Designing a nanobody against aspartate ammonia-lyase

The target is a bacterial aspartate ammonia-lyase, possibly a single domain of it: MANTSTTGAAGEHYVMCQLLRRGLIAALAPTGVPNADIIVTDEIGDKLCAVQVKTRLKPGSDKGWHMSVKHERIISPNIYYCFVGFETQPPGCWIMPSDVVADVLKRSHAHWLAQPGKNGQAHKENDMRRLCESYDHENFLPEFSLGWLDPYKDRWDLLEAATKE

The starting nanobody, numbered sequentially rather than by an antibody scheme, is: QVQLQESGGGLVQAGGSLRLSCAASERLSRLKTVGWFRQAPGREREFLAQINLSVDYTYYAESVKDRTTISRDNAKNTVYLEMNNLNADDTGIYFCAAAKFGPRLTPGTPDYWGQGTQVTVSS

Predicted complex (target, then binder):
């Protein structure tokens, strides 16, 4: 199944469930709000953060999530991503600051552009980006080797901290 | 430019412990990752430990994880490496390394390196 509206909604509701169970107030953003799927705050309403949810049913050959060039420019201490993978039970979830996501997307795309394509032809610039569990097949990105997502696995505490103070 | 300065090296007896310091010339909050490598004579630099500062996550090389601790003191802009139960194989030059980007350190990924501090383990 491609990344349909039902897949995205499933990921959003999974994240909502996890946030509410932890005592955070979470609400789906209104339709048309850019760069946010969920608004999160603590029970006092002291501070808000925004969450974008990226969902996959299957990891694909590159074990990644679909992203776009715009995500390279979304950098804020109050914006987080939740990457959800439904291929496991329970689903995998990685909570990531927006600057980390922006950095890896910029670096991986720049590296990909610099590599020769099939039959030695140069890759063409495009708007597609991938956030992958590993970039080991790209020798220039050893800092994003397998396991690089481990610091972000199930880090709901990052959202708890972001909504306080 | 960030400058990293190691201290705390020297002669240590086998079975002893070391505590190395890495003082940064800028606030640690401007770095993503700080870590430690070592280099024995005639060998390549070997990763030991790192701390990912933005998410407070530590990662250790398998060979030393049971006796090594990395920590930080933001007020002093300093990262520490503590290693216990030293043996002769721990002799070498210990380097502090830092990156402004990326979550994992390898020998080719740091933006900044310290000068290194010699640790010598004697019997």
């Amino acid at each position: 199944m491609a990344n349909t509206s039902t897949t995205g909604a499933a990921g959003e509701h999974y994240v909502m469930c996890q946030l509410l169970r932890r005592g955070l107030i979470a609400a789906l953003a209104p339709t048309g709000v850019p760069n946010a799927d969920i608004i999160v705050t603590d029970e006092i309403g002291d501070k808000l953060c925004a969450v974008q949810v990226k969902t996959r049913l299957k990891p694909g050959s590159d074990k990644g999530w679909h992203m776009s060039v715009k995500h390279e420019r979304i950098i804020s201490p109050n914006i987080y991503y939740c990457f959800v993978g439904f291929e496991t039970q329970p689903p995998g979830c990685w909570i990531m600051p927006s600057d980390v996501v922006a950095d890896v997307l910029k670096r991986s795309h720049a590296h990909w552009l610099a590599q020769p394509g099939k039959n030695g032809q140069a890759h063409k610039e495009n708007d597609m980006r991938r956030l992958c569990e590993s970039y080991d097949h790209e020798n220039f990105l050893p800092e994003f080797s397998l396991g690089w997502l481990d610091p972000y696995k199930d880090r709901w505490d990052l959202l708890e901290a972001a909504t306080k103070e | 430019q960030v400058q990293l300065q190691e201290s705390g090296g020297g002669l240590v007896q086998a079975g002893g412990s070391l505590r190395l310091s890495c003082a940064a010339s800028e606030r640690l909050s401007r770095l993503k990752t700080v870590g430690w490598f070592r280099q024995a004579p005639g060998r390549e630099r070997e990763f030991l430990a790192q701390i990912n500062l933005s998410v407070d996550y530590t990662y250790y090389a398998e060979s030393v994880k049971d006796r090594t601790t990395i920590s930080r003191d933001n007020a002093k802009n300093t990262v520490y490496l503590e290693m216990n139960n030293l043996n002769a194989d721990d002799t070498g030059i210990y380097f502090c390394a830092a990156a402004k980007f990326g979550p994992r350190l390898t020998p080719g990924t740091p933006d900044y390196w310290g000068q290194g501090t010699q640790v010598t383990v004697s019997s």

All structures and binding outcomes here are computed predictions, and none has been measured.

Round 1 makes Tyr57Asn and Arg104Pro in the starting design, our first parent. Predicted affinity goes down sharply, and the variant cannot be placed reliably. In the parent, Tyr57 in CDR2 rests against target Asp150 and Pro151, while Arg104 in CDR3 forms a backbone-to-backbone hydrogen bond with target Glu143. Asparagine offers less surface and proline lacks a backbone NH, so either could be responsible. The parent stays.

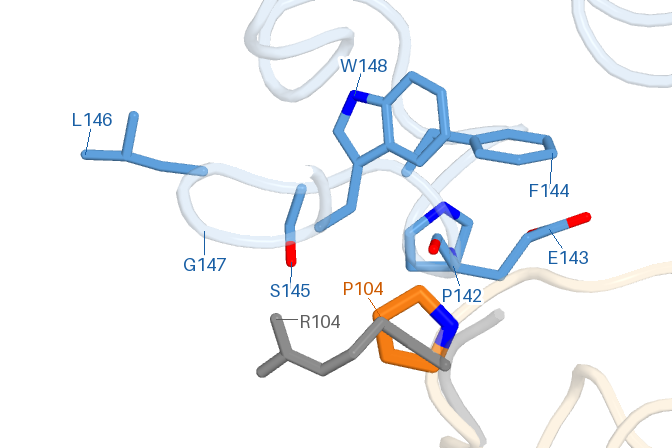
Arg104Pro laid onto the parent's pose near target Glu143 and Trp148, with the old side chain gray, the new one orange and target residues blue. Only one of the repeated predictions is pictured each time, with dashes for its possible hydrogen bonds; the text goes by what most predictions agree on, which may be fewer bonds.

Round 2 tries Phe101Gln and Arg104Lys, both in CDR3. Their predicted effect on binding is to strengthen it greatly. Lys104 keeps arginine's contacts with target Glu143 and Trp148 and adds hydrogen bonds to Ser145 and the Leu146 backbone. Gln101 only grazes target Asp103, where phenylalanine had packed. The new bonds suggest that lysine fits this loop well, though neither change is tested alone. The variant becomes the parent.

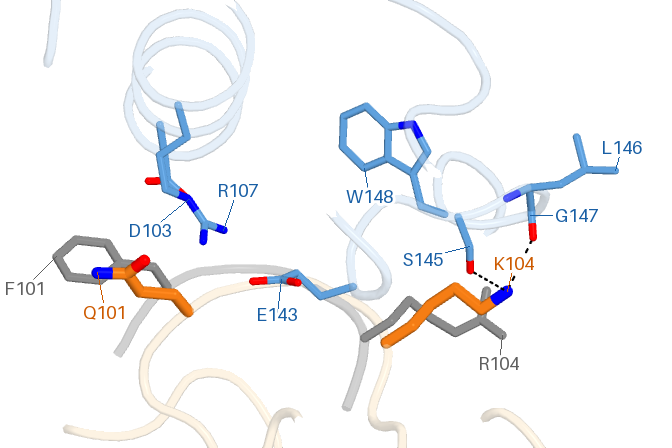
Arg104Lys and Phe101Gln with target Asp103, Glu143, Ser145, Leu146 and Trp148.

Round 3 introduces Pro103Gly in CDR3. This presumably makes the binder far inferior to the parent, and no dependable pose emerges. Proline lies against target Glu143, Phe144 and Trp148. Glycine removes that surface and loosens the backbone, which this parent apparently cannot accommodate. The change is dropped.

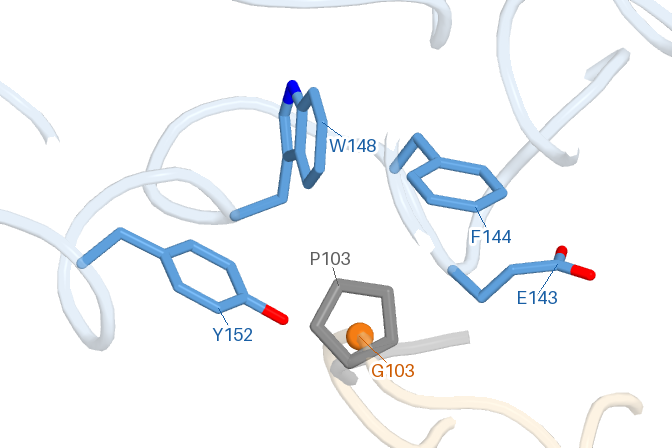
Pro103Gly laid onto the parent's pose near target Glu143, Phe144 and Trp148.

Round 4 pairs Tyr59His in CDR2 with Thr109Glu in CDR3. Interaction with the target is expected to be disfavoured. Tyr59 hydrogen-bonds to the backbone of target Gly147 and touches Pro151, while Thr109 meets target Glu143. Neither replacement holds a steady contact. Histidine may be too short, and glutamate may be repelled by Glu143. The parent is kept.

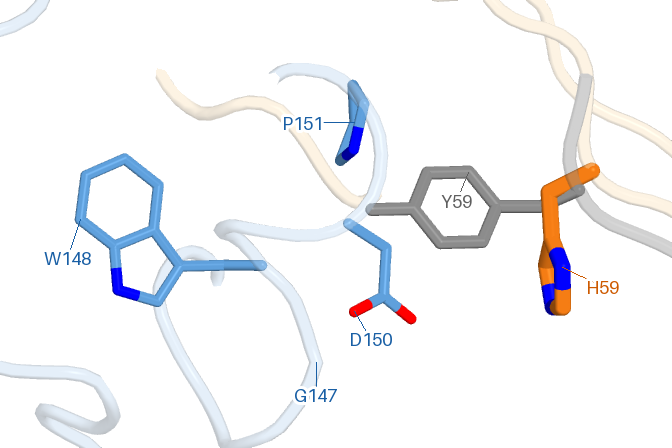
Tyr59His beside target Gly147 and Pro151.

Round 5 combines Tyr57Phe and Gly102Leu. With these, the nanobody is modelled as a much weaker binder, of uncertain position. Phenylalanine preserves the ring that lies on target Asp150 and Pro151. Leucine adds bulk in CDR3 where glycine just brushes target Glu143 and Phe144, so crowding is a plausible cause. Neither change is retained.

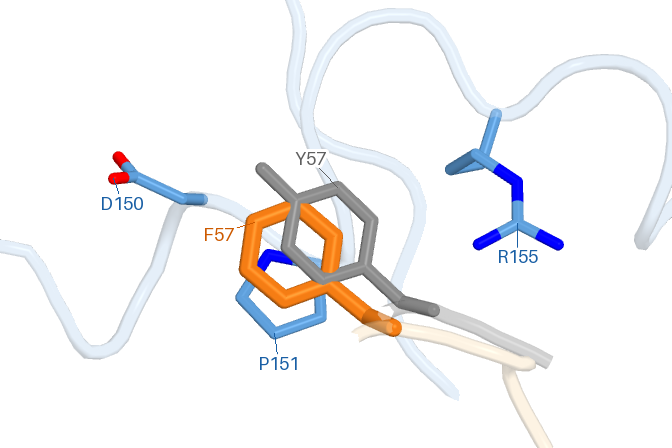
Tyr57Phe beside target Asp150 and Pro151.

Round 6 tests Tyr59Phe and Lys104Tyr. Versus the parent, this is probably by far the weaker binder, and its pose is unresolved. Phe59 lacks the hydroxyl for bonding to target Gly147, and a rigid ring at binder position 104 is unlikely to reproduce lysine's bonds to target Ser145 and Leu146. The parent stands.

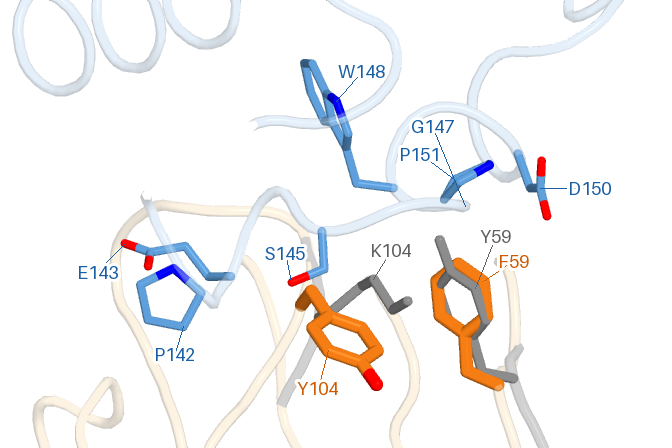
Lys104Tyr and Tyr59Phe near target Glu143, Ser145, Gly147 and Pro151.

Round 7 makes Tyr59Arg and Pro103Leu. Predicted affinity falls steeply, with no trustworthy placement. Arginine substitutes a flexible, charged chain for the ring on target Pro151, and leucine may be too large for proline's place against target Phe144 and Trp148. Both are discarded.

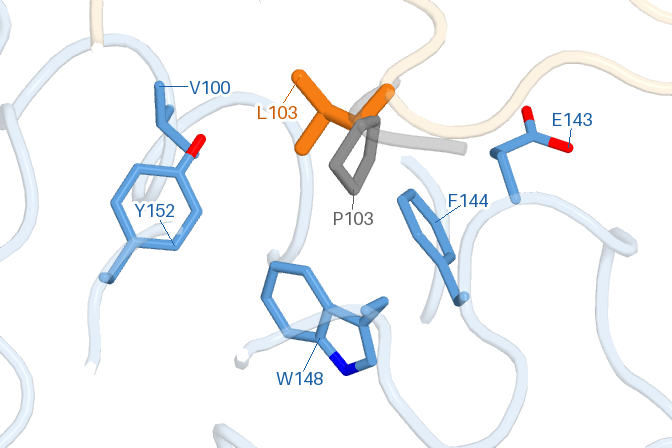
Pro103Leu near target Glu143, Phe144 and Trp148.

Round 8 brings Tyr57Phe and Pro103Gly together. The pair is predicted to strengthen binding. Phe57 keeps its contacts with target Asp150 and Pro151, while Gly103 only skims the residues proline covered. Elsewhere, binder Val55 gains target Pro97, and binder Gln101 settles against target Arg107 and Glu143, suggesting that the loops seat differently. Pro103Gly alone fared badly, so its effect depends on Phe57, although the contacts do not show why. This is the new parent.

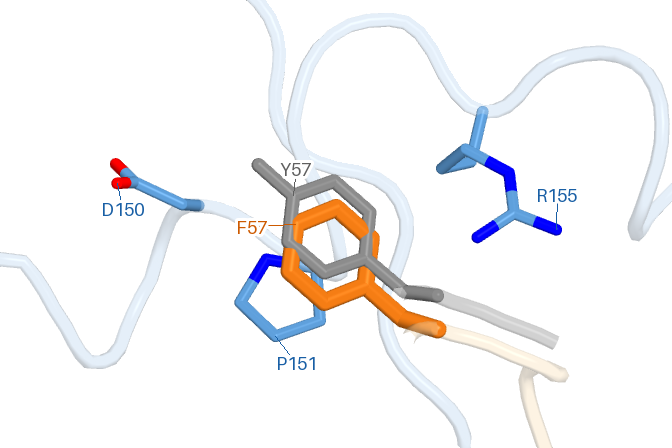
Tyr57Phe with target Asp150, Pro151 and Arg155.

Round 9 tries Val55Gln and Lys104His. These presumably leave the binder far inferior to the parent, and it finds no convincing pose. Val55 in CDR2 nestles among target Pro97, Tyr152 and Leu158, with a backbone hydrogen bond to Arg155. Polar glutamine seems ill suited to that largely hydrophobic patch, and histidine may not reach lysine's partners. The parent remains.

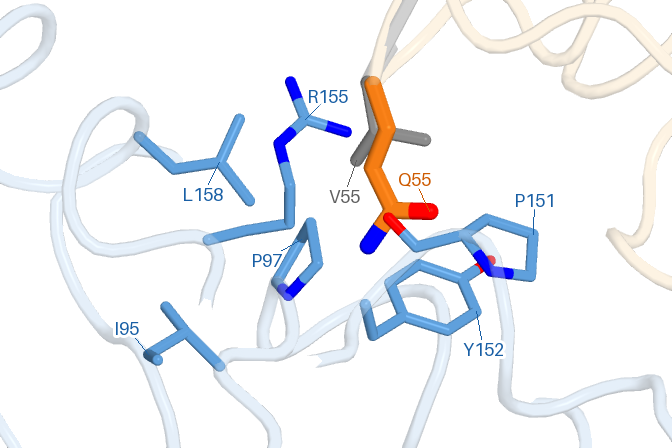
Val55Gln laid onto the parent's pose near target Pro97, Tyr152 and Leu158.

Round 10 combines Gly103Pro with Thr109Gln. Interaction is expected to be strongly disfavoured. Proline regains its contacts with target Glu143, Phe144 and Trp148, while Gln109 hardly reaches Glu143. However, binder Val55 loses target Pro97, and binder Gln101 leaves target Arg107 and Glu143 for Asp103. Better local packing seems to come at the neighbours' expense, and both changes are dropped.

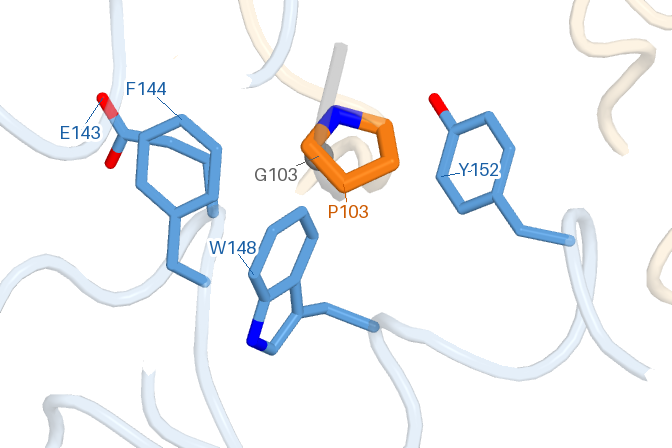
Gly103Pro against target Glu143, Phe144 and Trp148.

Round 11 makes Gly103Ala alone. The nanobody becomes a much weaker binder in the prediction. Alanine presses against target Glu143 and Phe144, which glycine only brushed, but binder Gln101 loses Glu143. With Phe57 present, even a methyl group apparently disturbs how the loop sits. Glycine stays.

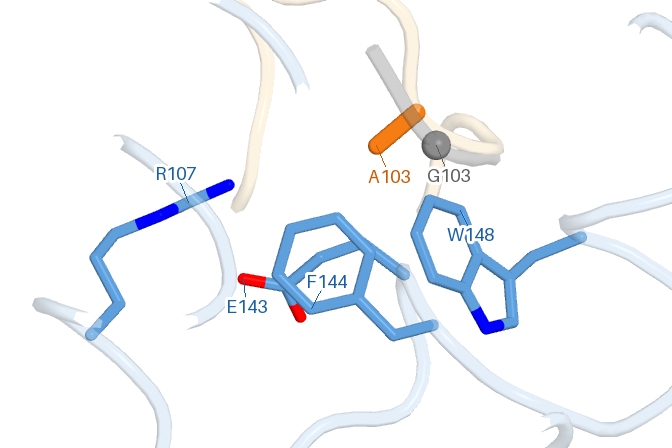
Gly103Ala beside target Glu143 and Phe144.

Round 12 introduces Gln101Phe. Versus the parent, this is probably the stronger binder. The ring keeps glutamine's contacts with target Arg107 and Glu143 and adds Phe144, plausibly because its broad face covers more nonpolar surface. The starting residue thus returns with different partners, and the variant becomes the parent.

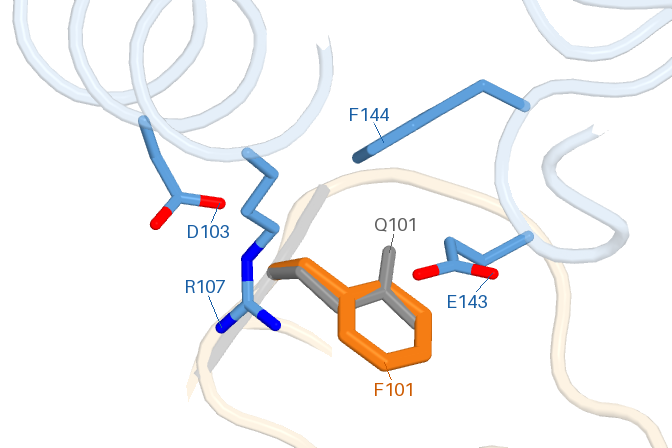
Gln101Phe among target Arg107, Glu143 and Phe144.

Round 13 pairs Phe101Glu with Thr109Lys. Predicted affinity drops markedly. Glu101 forms a salt bridge with target Arg107, but sits near the like charge of target Asp103 and gives up Glu143 and Phe144. Lys109 keeps target Glu143 but loses Pro142, and binder Gly102 loses its backbone hydrogen bond to target Tyr152. The salt bridge apparently cannot repay these losses, and the parent is kept.

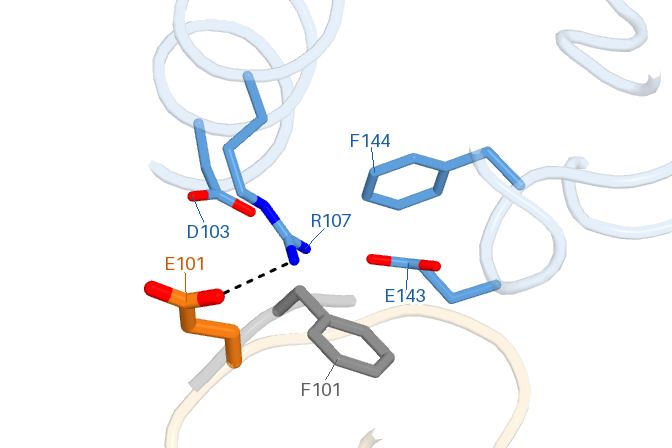
Phe101Glu near target Asp103, Arg107 and Phe144.

Round 14 tests Val55Ala and Gly102Tyr. The computed effect is to weaken binding greatly. Ala55 holds none of valine's contacts. Tyr102 trades the bond to target Tyr152 for contacts with the helix bearing Asp99, Val100 and Asp103. Binder Lys32 in CDR1 switches its salt bridge from target Asp99 to Asp103, coming close to positively charged Arg107. Lost hydrophobic contact and displacement by the ring may both contribute. Neither change is kept.

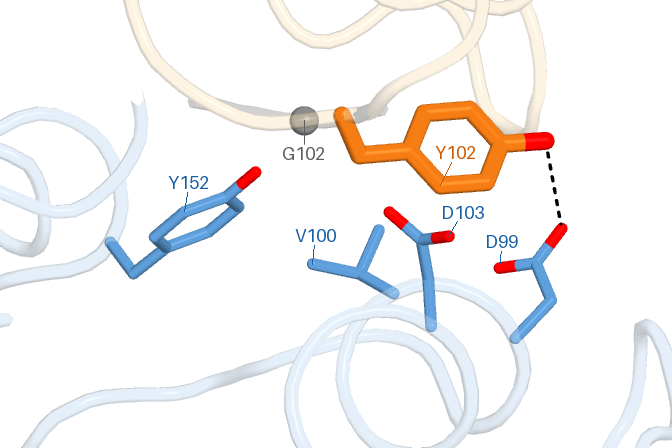
Gly102Tyr near target Asp99, Val100, Asp103 and Tyr152.

Round 15 makes Lys104Pro and Thr109His. The variant is presumably far inferior to the parent, and cannot be positioned with any certainty. Proline has neither a backbone NH nor lysine's amino group to offer the target's Glu143 to Leu146 stretch. Histidine may also fit poorly where threonine meets target Pro142 and Glu143. The parent stays.

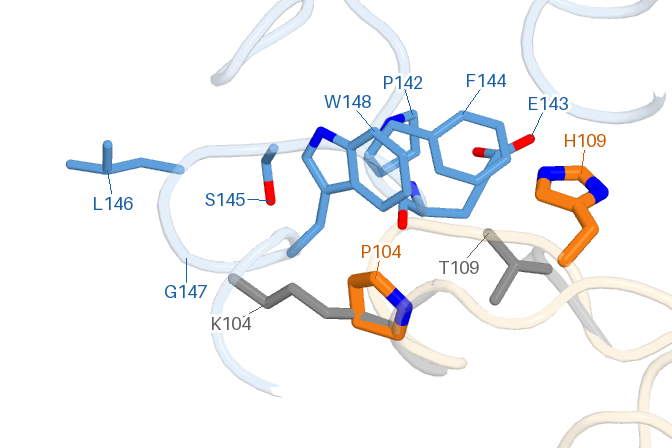
Lys104Pro and Thr109His laid onto the parent's pose along target Pro142 to Trp148.

Round 16 tries Phe57Ile. Interaction is predicted to be heavily disfavoured, and the pose shifts. Ile57 leaves target Asp150 and Pro151 for Pro97, Tyr152 and Leu158, the patch used by binder Val55, which loses Tyr152 and its bond to Arg155. New hydrogen bonds elsewhere do not compensate. A flat ring, beyond mere hydrophobicity, seems to keep CDR2 in register, and Phe57 is retained.

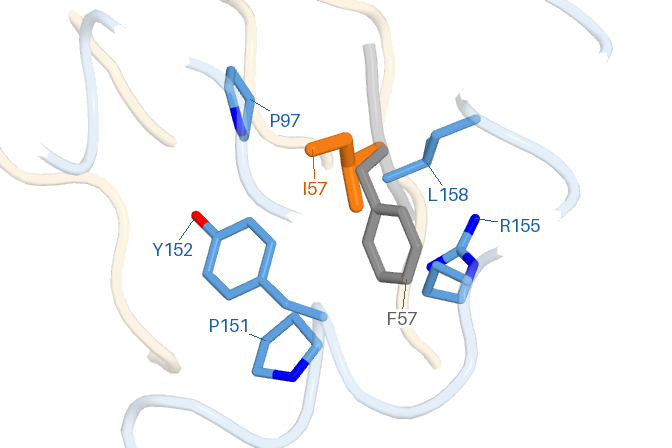
Phe57Ile, with the old binder laid onto the new pose, near target Pro97, Pro151, Tyr152 and Leu158.

Round 17 combines Tyr59Ser and Thr109Ile. The nanobody becomes a tighter binder in the model. Neither new residue touches the target steadily, so their contacts with target Gly147, Pro151, Pro142 and Glu143 go, and binder Lys104 no longer leans on Glu143. Instead, binder Asn52 hydrogen-bonds to target Tyr152, binder Val55 gains target Pro151, and binder Pro107 meets target Pro142. The benefit is probably indirect and cannot be assigned to either change. Both are kept.

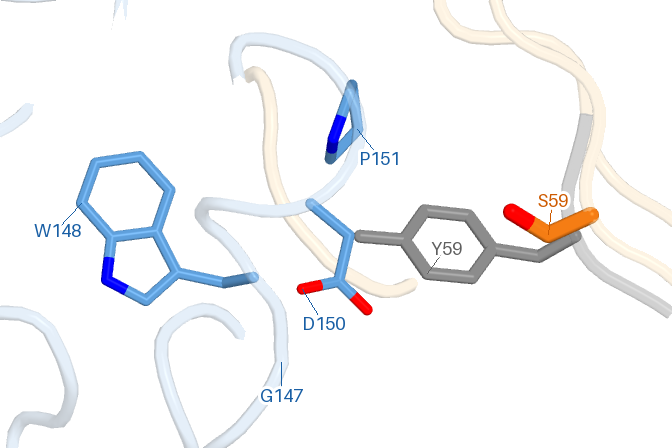
Tyr59Ser near target Gly147 and Pro151.

This variant is the best overall, with a confidently modelled interface and far stronger predicted binding than the start. It carries Tyr57Phe, Tyr59Ser, Pro103Gly, Arg104Lys and Thr109Ile: QVQLQESGGGLVQAGGSLRLSCAASERLSRLKTVGWFRQAPGREREFLAQINLSVDFTSYAESVKDRTTISRDNAKNTVYLEMNNLNADDTGIYFCAAAKFGGKLTPGIPDYWGQGTQVTVSS

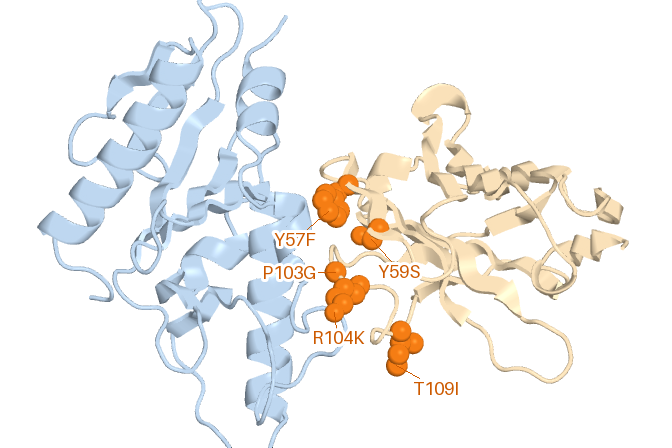
The whole final complex, with the target pale blue, the binder pale orange and side chains differing from the start as orange spheres.

For this target, the predictions favor a binder anchored through CDR2 and CDR3. In CDR2, they favor a compact hydrophobic Val55 among target Pro97, Pro151, Tyr152 and Leu158, and an aromatic Phe57 over target Asp150 and Pro151. In CDR3, they favor Phe101 against target Arg107, Glu143 and Phe144, and a slender Lys104 that bonds to target Glu143, Ser145 and Leu146 while lying on Trp148. Between those anchors, glycine is preferred at binder position 102 and, provided Phe57 is present, at 103. Binder Lys32 supplies a salt bridge to target Asp99, and binder Asn52 and Gly102 bond to target Tyr152, while binder positions 59 and 109 need no direct contact.

In this setting, the predictions argue against losing the binder's ring at 57 or adding a side chain at 103. Less certainly, since these come from paired changes, they also discourage a polar or smaller residue at 55, an acid at 101, bulk at 102, and proline or an aromatic ring at 104.